# Side-chain preferences at a nanobody interface with a Methylorubrum protein

## The target surface

The binder covers the side of two helices and an adjoining β-strand on a plasmid stabilization system protein from Methylorubrum. This surface mixes hydrophobic side chains with charged ones, many of them acidic.

Target sequence: MIVVFTAEAEADLERIGDFIAQDNPRRAVSFVTELVERCLRLAEFPEGFPLVPLYADSGVRRRSYSSYLIFYRVRGERIEILHVMSGVRDWKSLLFPD

Starting nanobody (VHH): QVQLVESGGGLVQAGGSLRLSCAASGSIALIKTMGWYRQAPGKERELVAAIDFFRRINYADSVKGRFTISRDNAKNTVYLQMNSLKPEDTAVYYCNFELWESIPGKPEREDYWGKGTPVTVSS

Modelled complex:
Amino acid sequence: MIVVFTAEAEADLERIGDFIAQDNPRRAVSFVTELVERCLRLAEFPEGFPLVPLYADSGVRRRSYSSYLIFYRVRGERIEILHVMSGVRDWKSLLFPD
Amino acid sequence: QVQLVESGGGLVQAGGSLRLSCAASGSIALIKTMGWYRQAPGKERELVAAIDFFRRINYADSVKGRFTISRDNAKNTVYLQMNSLKPEDTAVYYCNFELWESIPGKPEREDYWGKGTPVTVSS
Repeated sequence: MIVVFTAEAEADLERIGDFIAQDNPRRAVSFVTELVERCLRLAEFPEGFPLVPLYADSGVRRRSYSSYLIFYRVRGERIEILHVMSGVRDWKSLLFPD
Repeated sequence: QVQLVESGGGLVQAGGSLRLSCAASGSIALIKTMGWYRQAPGKERELVAAIDFFRRINYADSVKGRFTISRDNAKNTVYLQMNSLKPEDTAVYYCNFELWESIPGKPEREDYWGKGTPVTVSS
């Protein structure tokens, strides 16, 4: 089971790092590293976190870490990291448009 | 199988410029560090420039101010802009991708190397 990051998820991680680095560059590196490690550890328990409520048919799952949400899905032998963003954002419109 | 594909090498006159690029073919995990190394005939392979995910950059002293490294995370591609080229820059240039650990707690790390692209700088 391998973890892969979409282009969107990589861009999300960059934005999180850049935002934190405005005030604390060392914390930006350490926190984004913590997020990446949480994503990689999904390979140990691919279905260990719940499907997004009301969107279970999408197969998208959600894991929280600090104030952030990691959205992912299992596709065969791969875990796809779809997005990483603050839980206060309107993630429903981004992930499930219409 | 993943392969790194370099492009942009060739023959150039001293004072000229070249832009190298290197992209992964196929799916690849999150890349921690992208780098360029070079090996001239009879010499050891040496680091030219490296850039990590956070865009922190390290240059060899011999290329500072002349070369610029950059990366595009969305395309898994690293670039090296080489300006003010000198005959001493003549070498085979290799790209290298260092992956973030694929399985936490495992000591193994996977590096990928390109096959190299020759650069010749004539006087």

Residues are numbered sequentially along each chain, without an antibody numbering scheme. All structures and outcomes here are computed predictions, plausible but untested by experiment. Each candidate alters the working design, the best nanobody so far, and is compared with it.

## The helical face

The first candidate, S27E/L30S/F54A, has a lower predicted affinity. In the starting design, CDR1 residue L30 rests against target F5, E10 and V36, CDR2 residue F54 covers target V29 and V32, and S27 grazes target R78. The candidate cannot be placed reliably. Shrinking both hydrophobic side chains plausibly costs buried surface, although the effects of the changes cannot be separated.

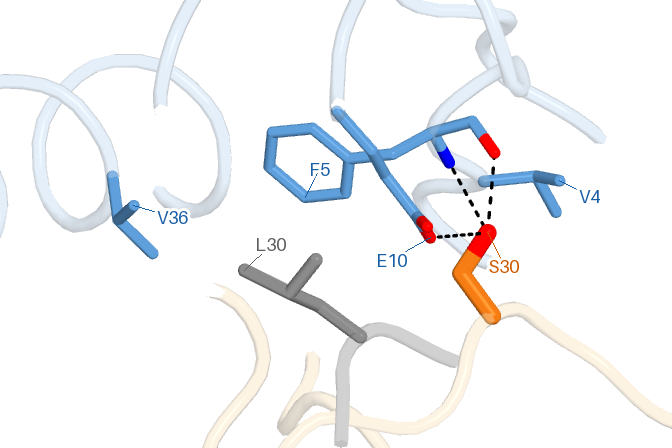
L30S near target F5, E10 and V36, with the old side chain gray, the new one orange and target residues blue. These views use one predicted model apiece and draw its polar contacts as dashes; the discussion ignores those that don't recur across predictions.

F53N, in CDR2, is expected to reduce affinity. The phenylalanine lies against target L13 and E14, whereas the asparagine variant has no well-defined binding mode. A small polar amide is probably a poor substitute for a ring beside leucine and the aliphatic stem of glutamate.

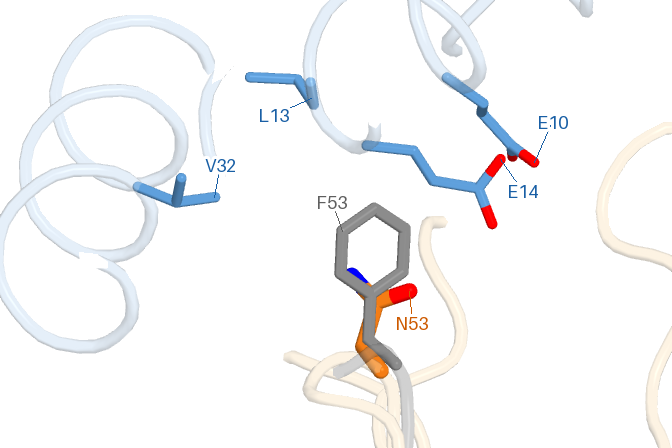
F53N, overlaid on the earlier design's pose, with target E10, L13, E14 and V32.

With W100V in CDR3, predicted affinity is lower. Tryptophan spans target T33 and V36, but with valine the nanobody's placement is uncertain. Valine is also hydrophobic, which suggests that reach and surface area matter here.

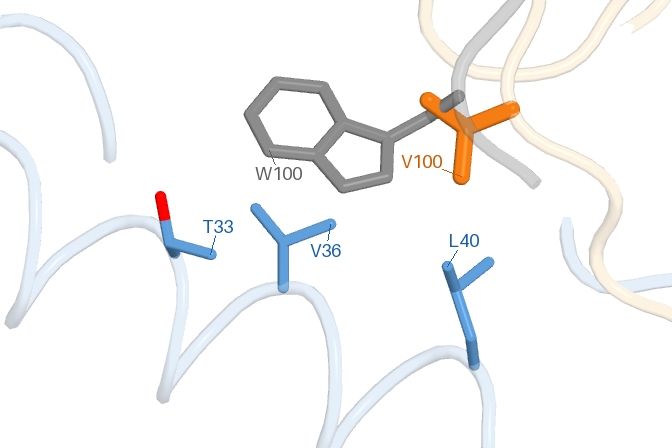
W100V, overlaid on the earlier design's pose, with target T33, V36 and L40.

F54Y gives a predicted loss. Only a hydroxyl is added to the ring that covers target V29 and V32, yet no dependable complex emerges. Valine side chains offer no hydrogen-bond partner, so burying the hydroxyl may be costly. None of these candidates displaces the starting design.

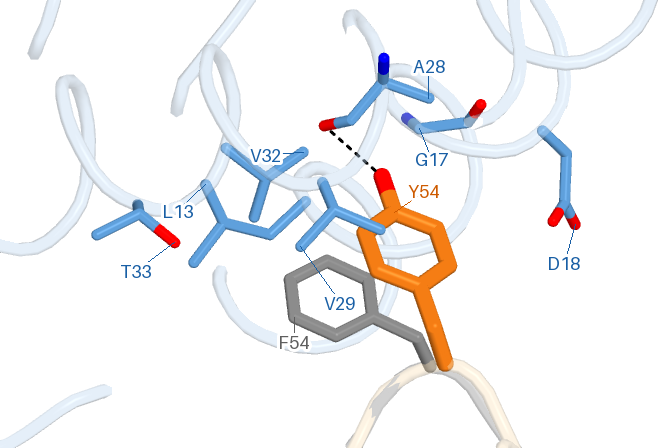
F54Y among target residues including A28, V29, V32 and T33.

## The strand edge and surrounding loops

A29S, in CDR1, is expected to enhance affinity. Alanine makes no persistent contact, while serine hydrogen-bonds to the backbone of target V3 and F5. An exposed strand edge offers free backbone groups, and a short hydroxyl side chain can reach them with little added bulk. S29 enters the working design.

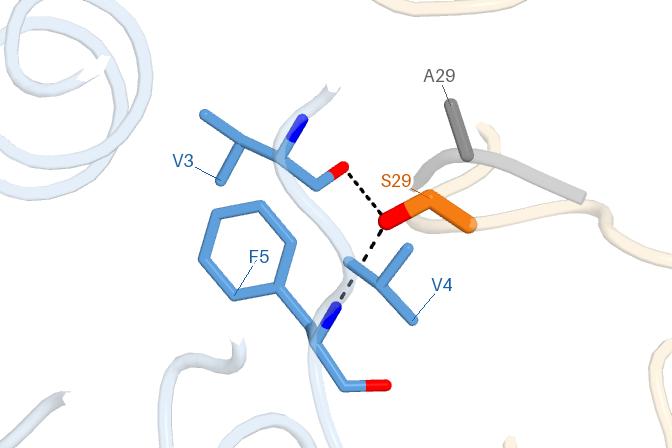
A29S beside target V3, V4 and F5.

For S27N/F53W/F54S, predicted affinity is much lower. In the working design, S27 hydrogen-bonds to target R78, F53 meets target E10, L13 and E14, and F54 covers the valine pair. The candidate's position is unresolved. Tryptophan may crowd its site while serine leaves the valines uncovered, but neither change is tested alone.

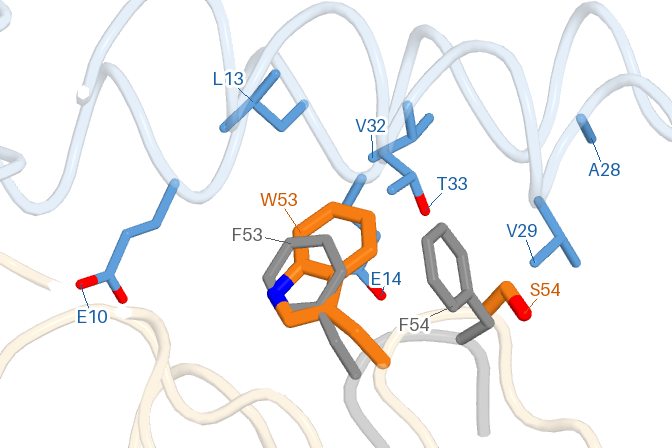
F53W and F54S with target E10, L13, E14, V29 and V32.

K32R/P104G/D111N produces a large predicted gain. None of these positions holds a steady contact before or after, including CDR3 residue P104, which met target L40 in the starting design. New contacts appear elsewhere: binder N73 hydrogen-bonds to target E10, and binder S102 settles against target L40 and bonds to its backbone. The effect seems indirect, perhaps through freer CDR3 geometry or a more positive charge near an acidic surface. All three changes are carried forward.

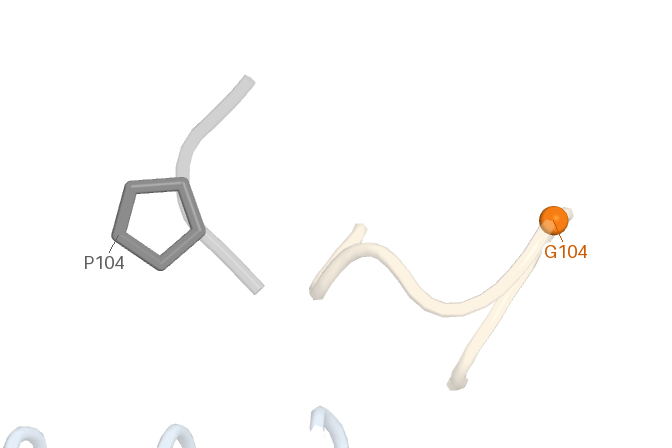
P104G, with the old binder overlaid on the new pose and no target residue close enough to draw.

Predicted affinity is far lower for S29A/R32K/N111D. Alanine only brushes target V3, where serine bonded to the backbone, and binder positions 32 and 111 remain out of contact. The lost bond probably contributes. Because G104 is still present, glycine evidently cannot sustain the modelled affinity against these reversions.

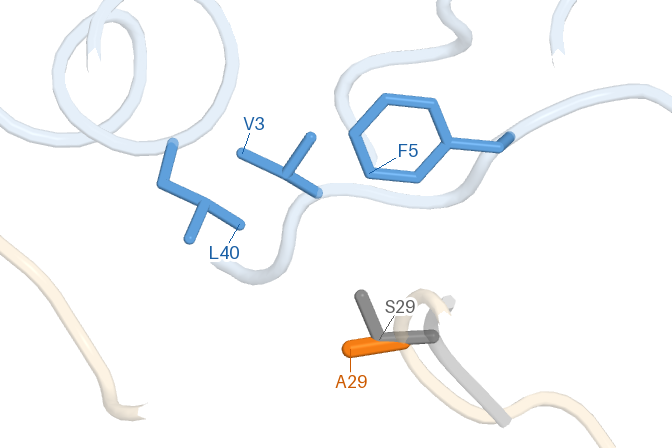
S29A with target V3, F5 and L40.

## CDR3 and the region around target L40

S102A/G105K/P107L is expected to reduce affinity sharply. In the working design, S102 engages target L40, G105 skims target L40, R41, A43 and E44, and P107 sits against target E37, L40 and R41. The candidate finds no reliable orientation. Glycine and proline both shape the backbone, so replacing them may distort the loop, and the serine hydroxyl is removed as well.

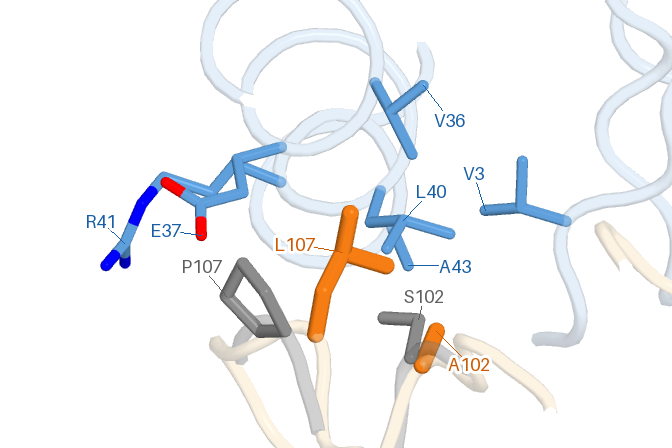
P107L and S102A, overlaid on the earlier design's pose, with target E37, L40, R41 and A43.

A large predicted loss follows F54Y/G105R/P107V. The complex is too uncertain to show whether the contacts of F54 with the target valines, or of G105 and P107 around target L40, survive. Loop distortion is again possible, but F54Y is unfavorable by itself, so the cost of the CDR3 changes is unclear.

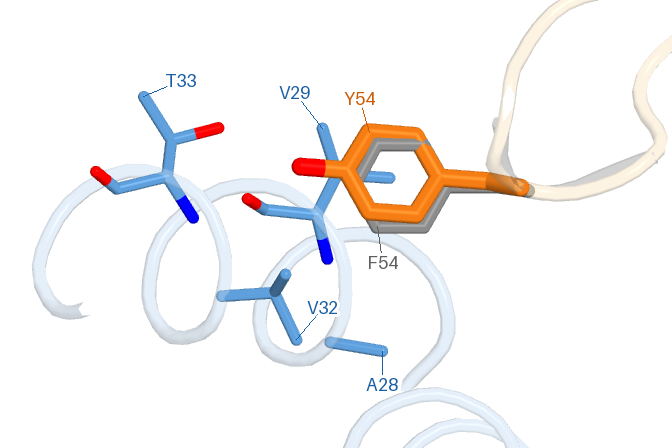
F54Y, overlaid on the earlier design's pose, with target A28, V29, V32 and T33.

## CDR1 and CDR2 across the strand and helices

With I28V/S29D/F54N/R56L, predicted affinity is much lower. Binder V28 loses isoleucine's light touch on target V4, and D29 merely grazes target V3 and V4 without the backbone bond. N54 still meets the valine pair, L56 fits more closely than arginine against target V29, and F53 gains target V32. However, binder N73 loses its bond to target E10, and S102 lets go of target L40. The added packing apparently cannot offset these losses or a polar amide facing valines.

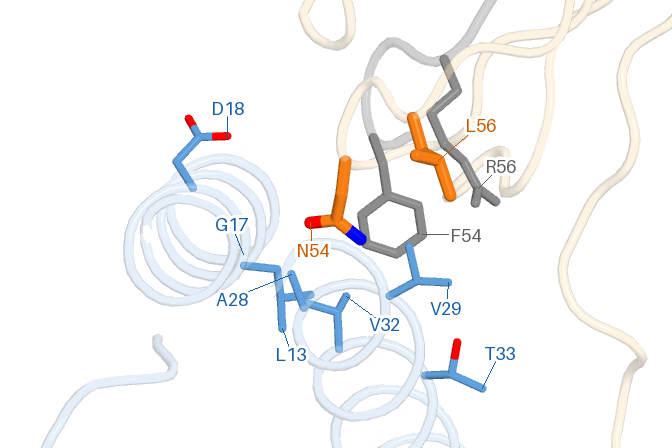
F54N and R56L with target residues including A28, V29, V32 and T33.

S29N/L30F/R55I also carries a large predicted loss. Binder N29 brushes the strand and target E10 without serine's backbone bond. F30 keeps leucine's partners and adds target L13, but I55 gives up arginine's salt bridge to target E14, and binder N73 leaves target E10. The wider hydrophobic contact does not seem to repay the missing polar interactions.

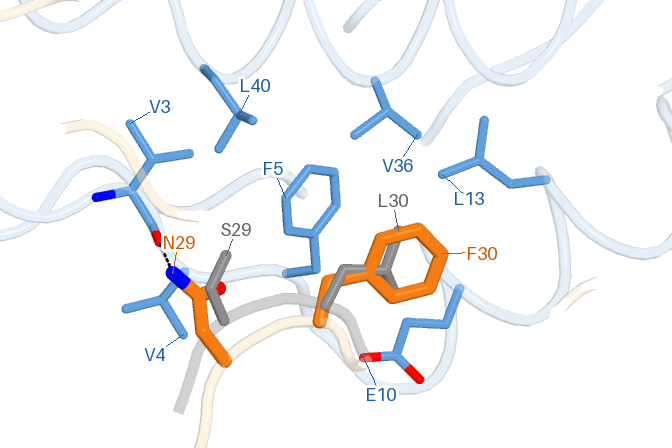
L30F and S29N with target V3, F5, E10, L13 and V36.

## The rim and the helical contacts

E108Q leaves predicted affinity essentially unchanged. Neither glutamate nor glutamine at this CDR3 position stays in contact with the target, so removing a negative charge is not in itself enough to help. The working design keeps E108.

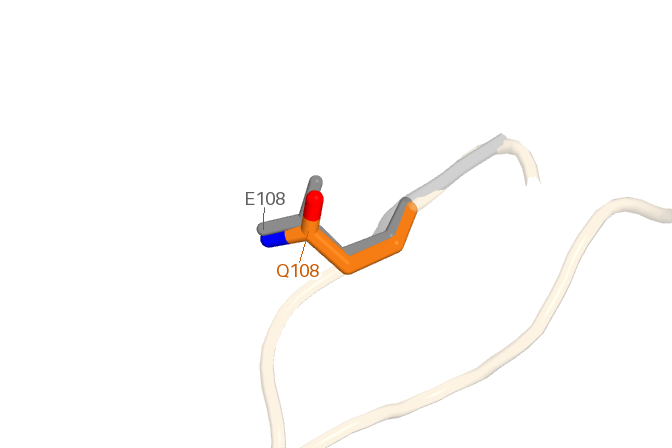
E108Q, with no target residue close enough to draw.

R55G/R56Y/S102G/R109D is expected to reduce affinity greatly. The changes remove the side chains that pair with target E14 (R55) and bond to the backbone of target L40 (S102), along with arginines that skim target V29 (R56) and T33 (R109). No convincing complex results. The marked shift toward negative charge may suit this acidic surface poorly.

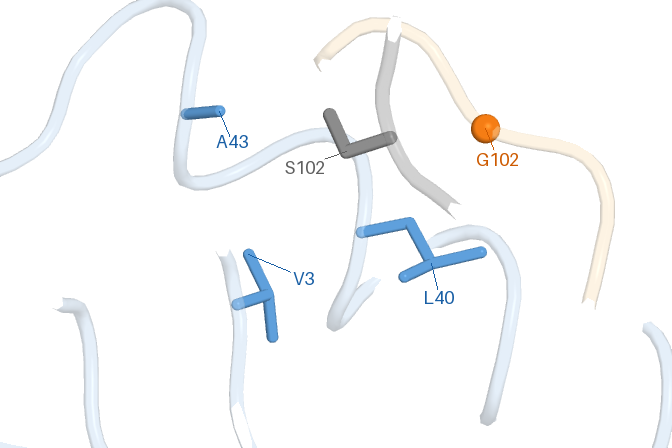
S102G near target V3, L40 and A43.

For S29Y/F53Y/F54M/R55K, predicted affinity is far lower. These positions normally hold the backbone of target V3, the patch around target L13, the valine pair and target E14, respectively, and the candidate's docking is indeterminate. Three changes are chemically conservative, but tyrosine is far bulkier than serine and may not fit at the strand edge. No single cause can be assigned.

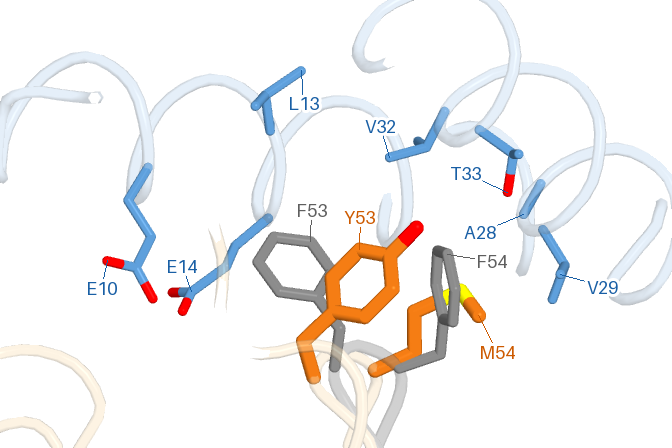
F53Y and F54M, overlaid on the earlier design's pose, with target E10, L13, E14, V29 and V32.

R32K alone brings a large predicted loss. Neither side chain at this CDR1 position makes a lasting target contact, yet binder S102 loses its backbone bond to target L40, and P107 withdraws from target L40 and R41. Since the charge is the same, arginine's guanidinium group may help hold CDR3 in place. It probably accounts for part of the predicted gain from K32R/P104G/D111N.

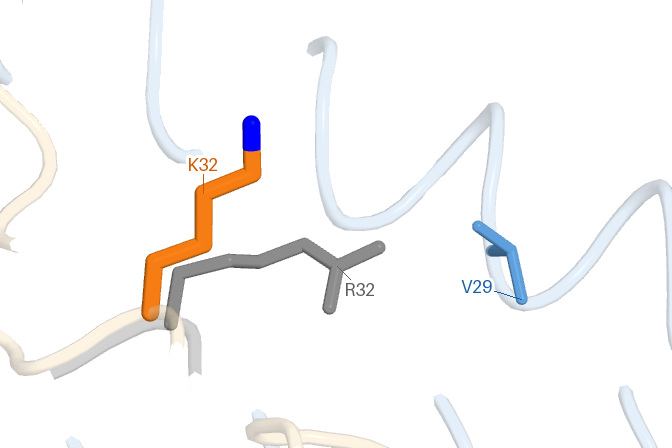
R32K with target V29.

Predicted affinity is much lower with L30M/F54M/R55Y/S102D. The candidate has no trustworthy placement. Flexible methionines may fit the sites at target F5 and V32 less snugly than leucine and phenylalanine do. Tyrosine cannot form a salt bridge with target E14, and aspartate puts a charge beside hydrophobic target L40. Any of these could contribute.

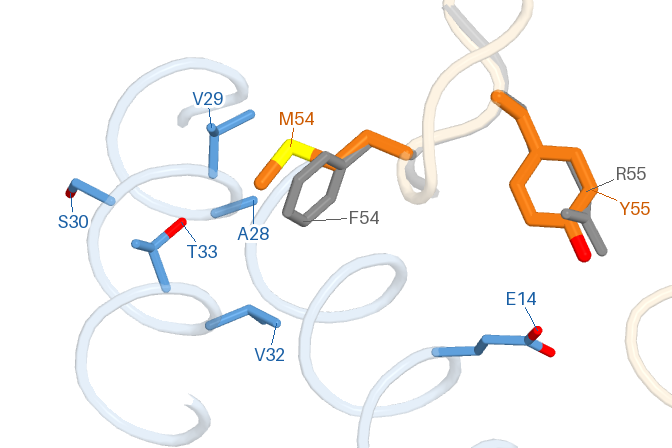
F54M and R55Y, overlaid on the earlier design's pose, with target E14, V29, V32 and T33.

S27T/T33S/R56I/S102A is expected to enhance affinity. Where serine only grazed target I2, binder T27 fits against it and hydrogen-bonds to target R78, as suits a side chain with both a methyl and a hydroxyl. Binder position 33 remains out of contact, and I56 loses arginine's slight touch on target V29. A102 stays against target L40 without the backbone bond, while binder N73 loses its contacts with target E10 and E14, so those interactions appear dispensable here. T27 is the most visible explanation, though it is not isolated. All four changes are kept.

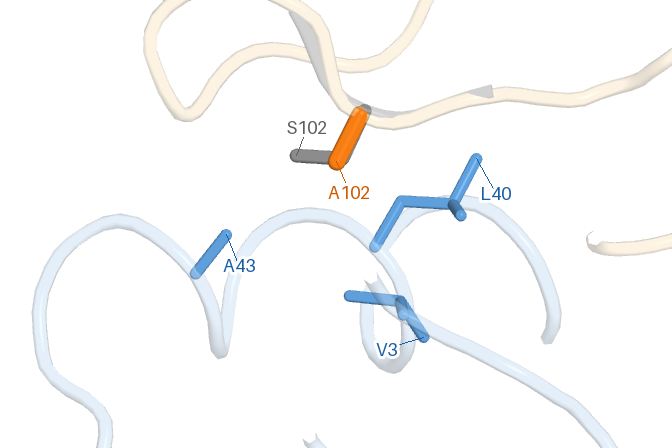
S102A near target V3, L40 and A43.

## The assembled interface

This last candidate is the best overall. It differs from the start by S27T/A29S/K32R/T33S/R56I/S102A/P104G/D111N, and has a much higher predicted affinity and a confidently modelled interface.

Final nanobody: QVQLVESGGGLVQAGGSLRLSCAASGTISLIRSMGWYRQAPGKERELVAAIDFFRIINYADSVKGRFTISRDNAKNTVYLQMNSLKPEDTAVYYCNFELWEAIGGKPERENYWGKGTPVTVSS

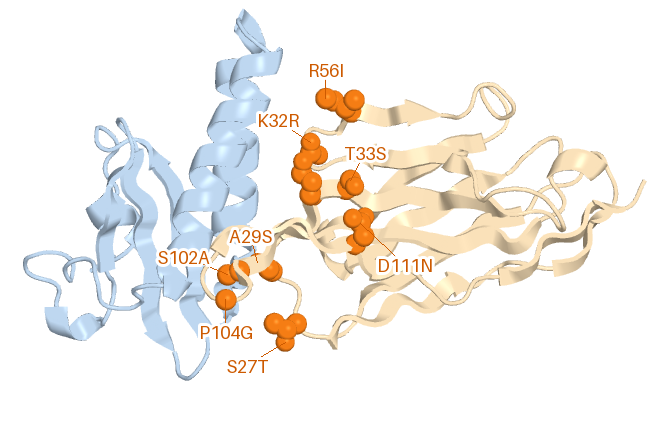
The whole final complex, with the target pale blue, the binder pale orange and side chains that differ from the start as orange spheres.

## What the target wants from a binder

Along the helices, the predictions favor well-fitted hydrophobic side chains: binder L30 against target F5, E10 and V36, F53 against target E10, L13 and E14, F54 over target V29 and V32, and W100 on target V36. Single changes argue against a small polar residue at 53, a ring hydroxyl at 54 and a much shorter side chain at 100. The case for L30 rests on combined changes.

At the strand, they favor small hydroxyl-bearing residues, with binder S29 bonding to the backbone of target V3, and T27 meeting target I2 and R78. Every candidate that replaces S29 fares much worse, though always with other changes present. The acidic patch suits arginine: in the final model, binder R55 forms salt bridges with target E14 and D18, and framework R71 with target E14.

Around target L40, the predictions favor alanine or serine at binder position 102, glycine at 105 and proline at 107. Long side chains at 105, replacement of P107 and added negative charge appear only in unfavorable combinations and are best avoided. Binder position 32 calls for arginine over lysine, even though it makes no steady contact with the target.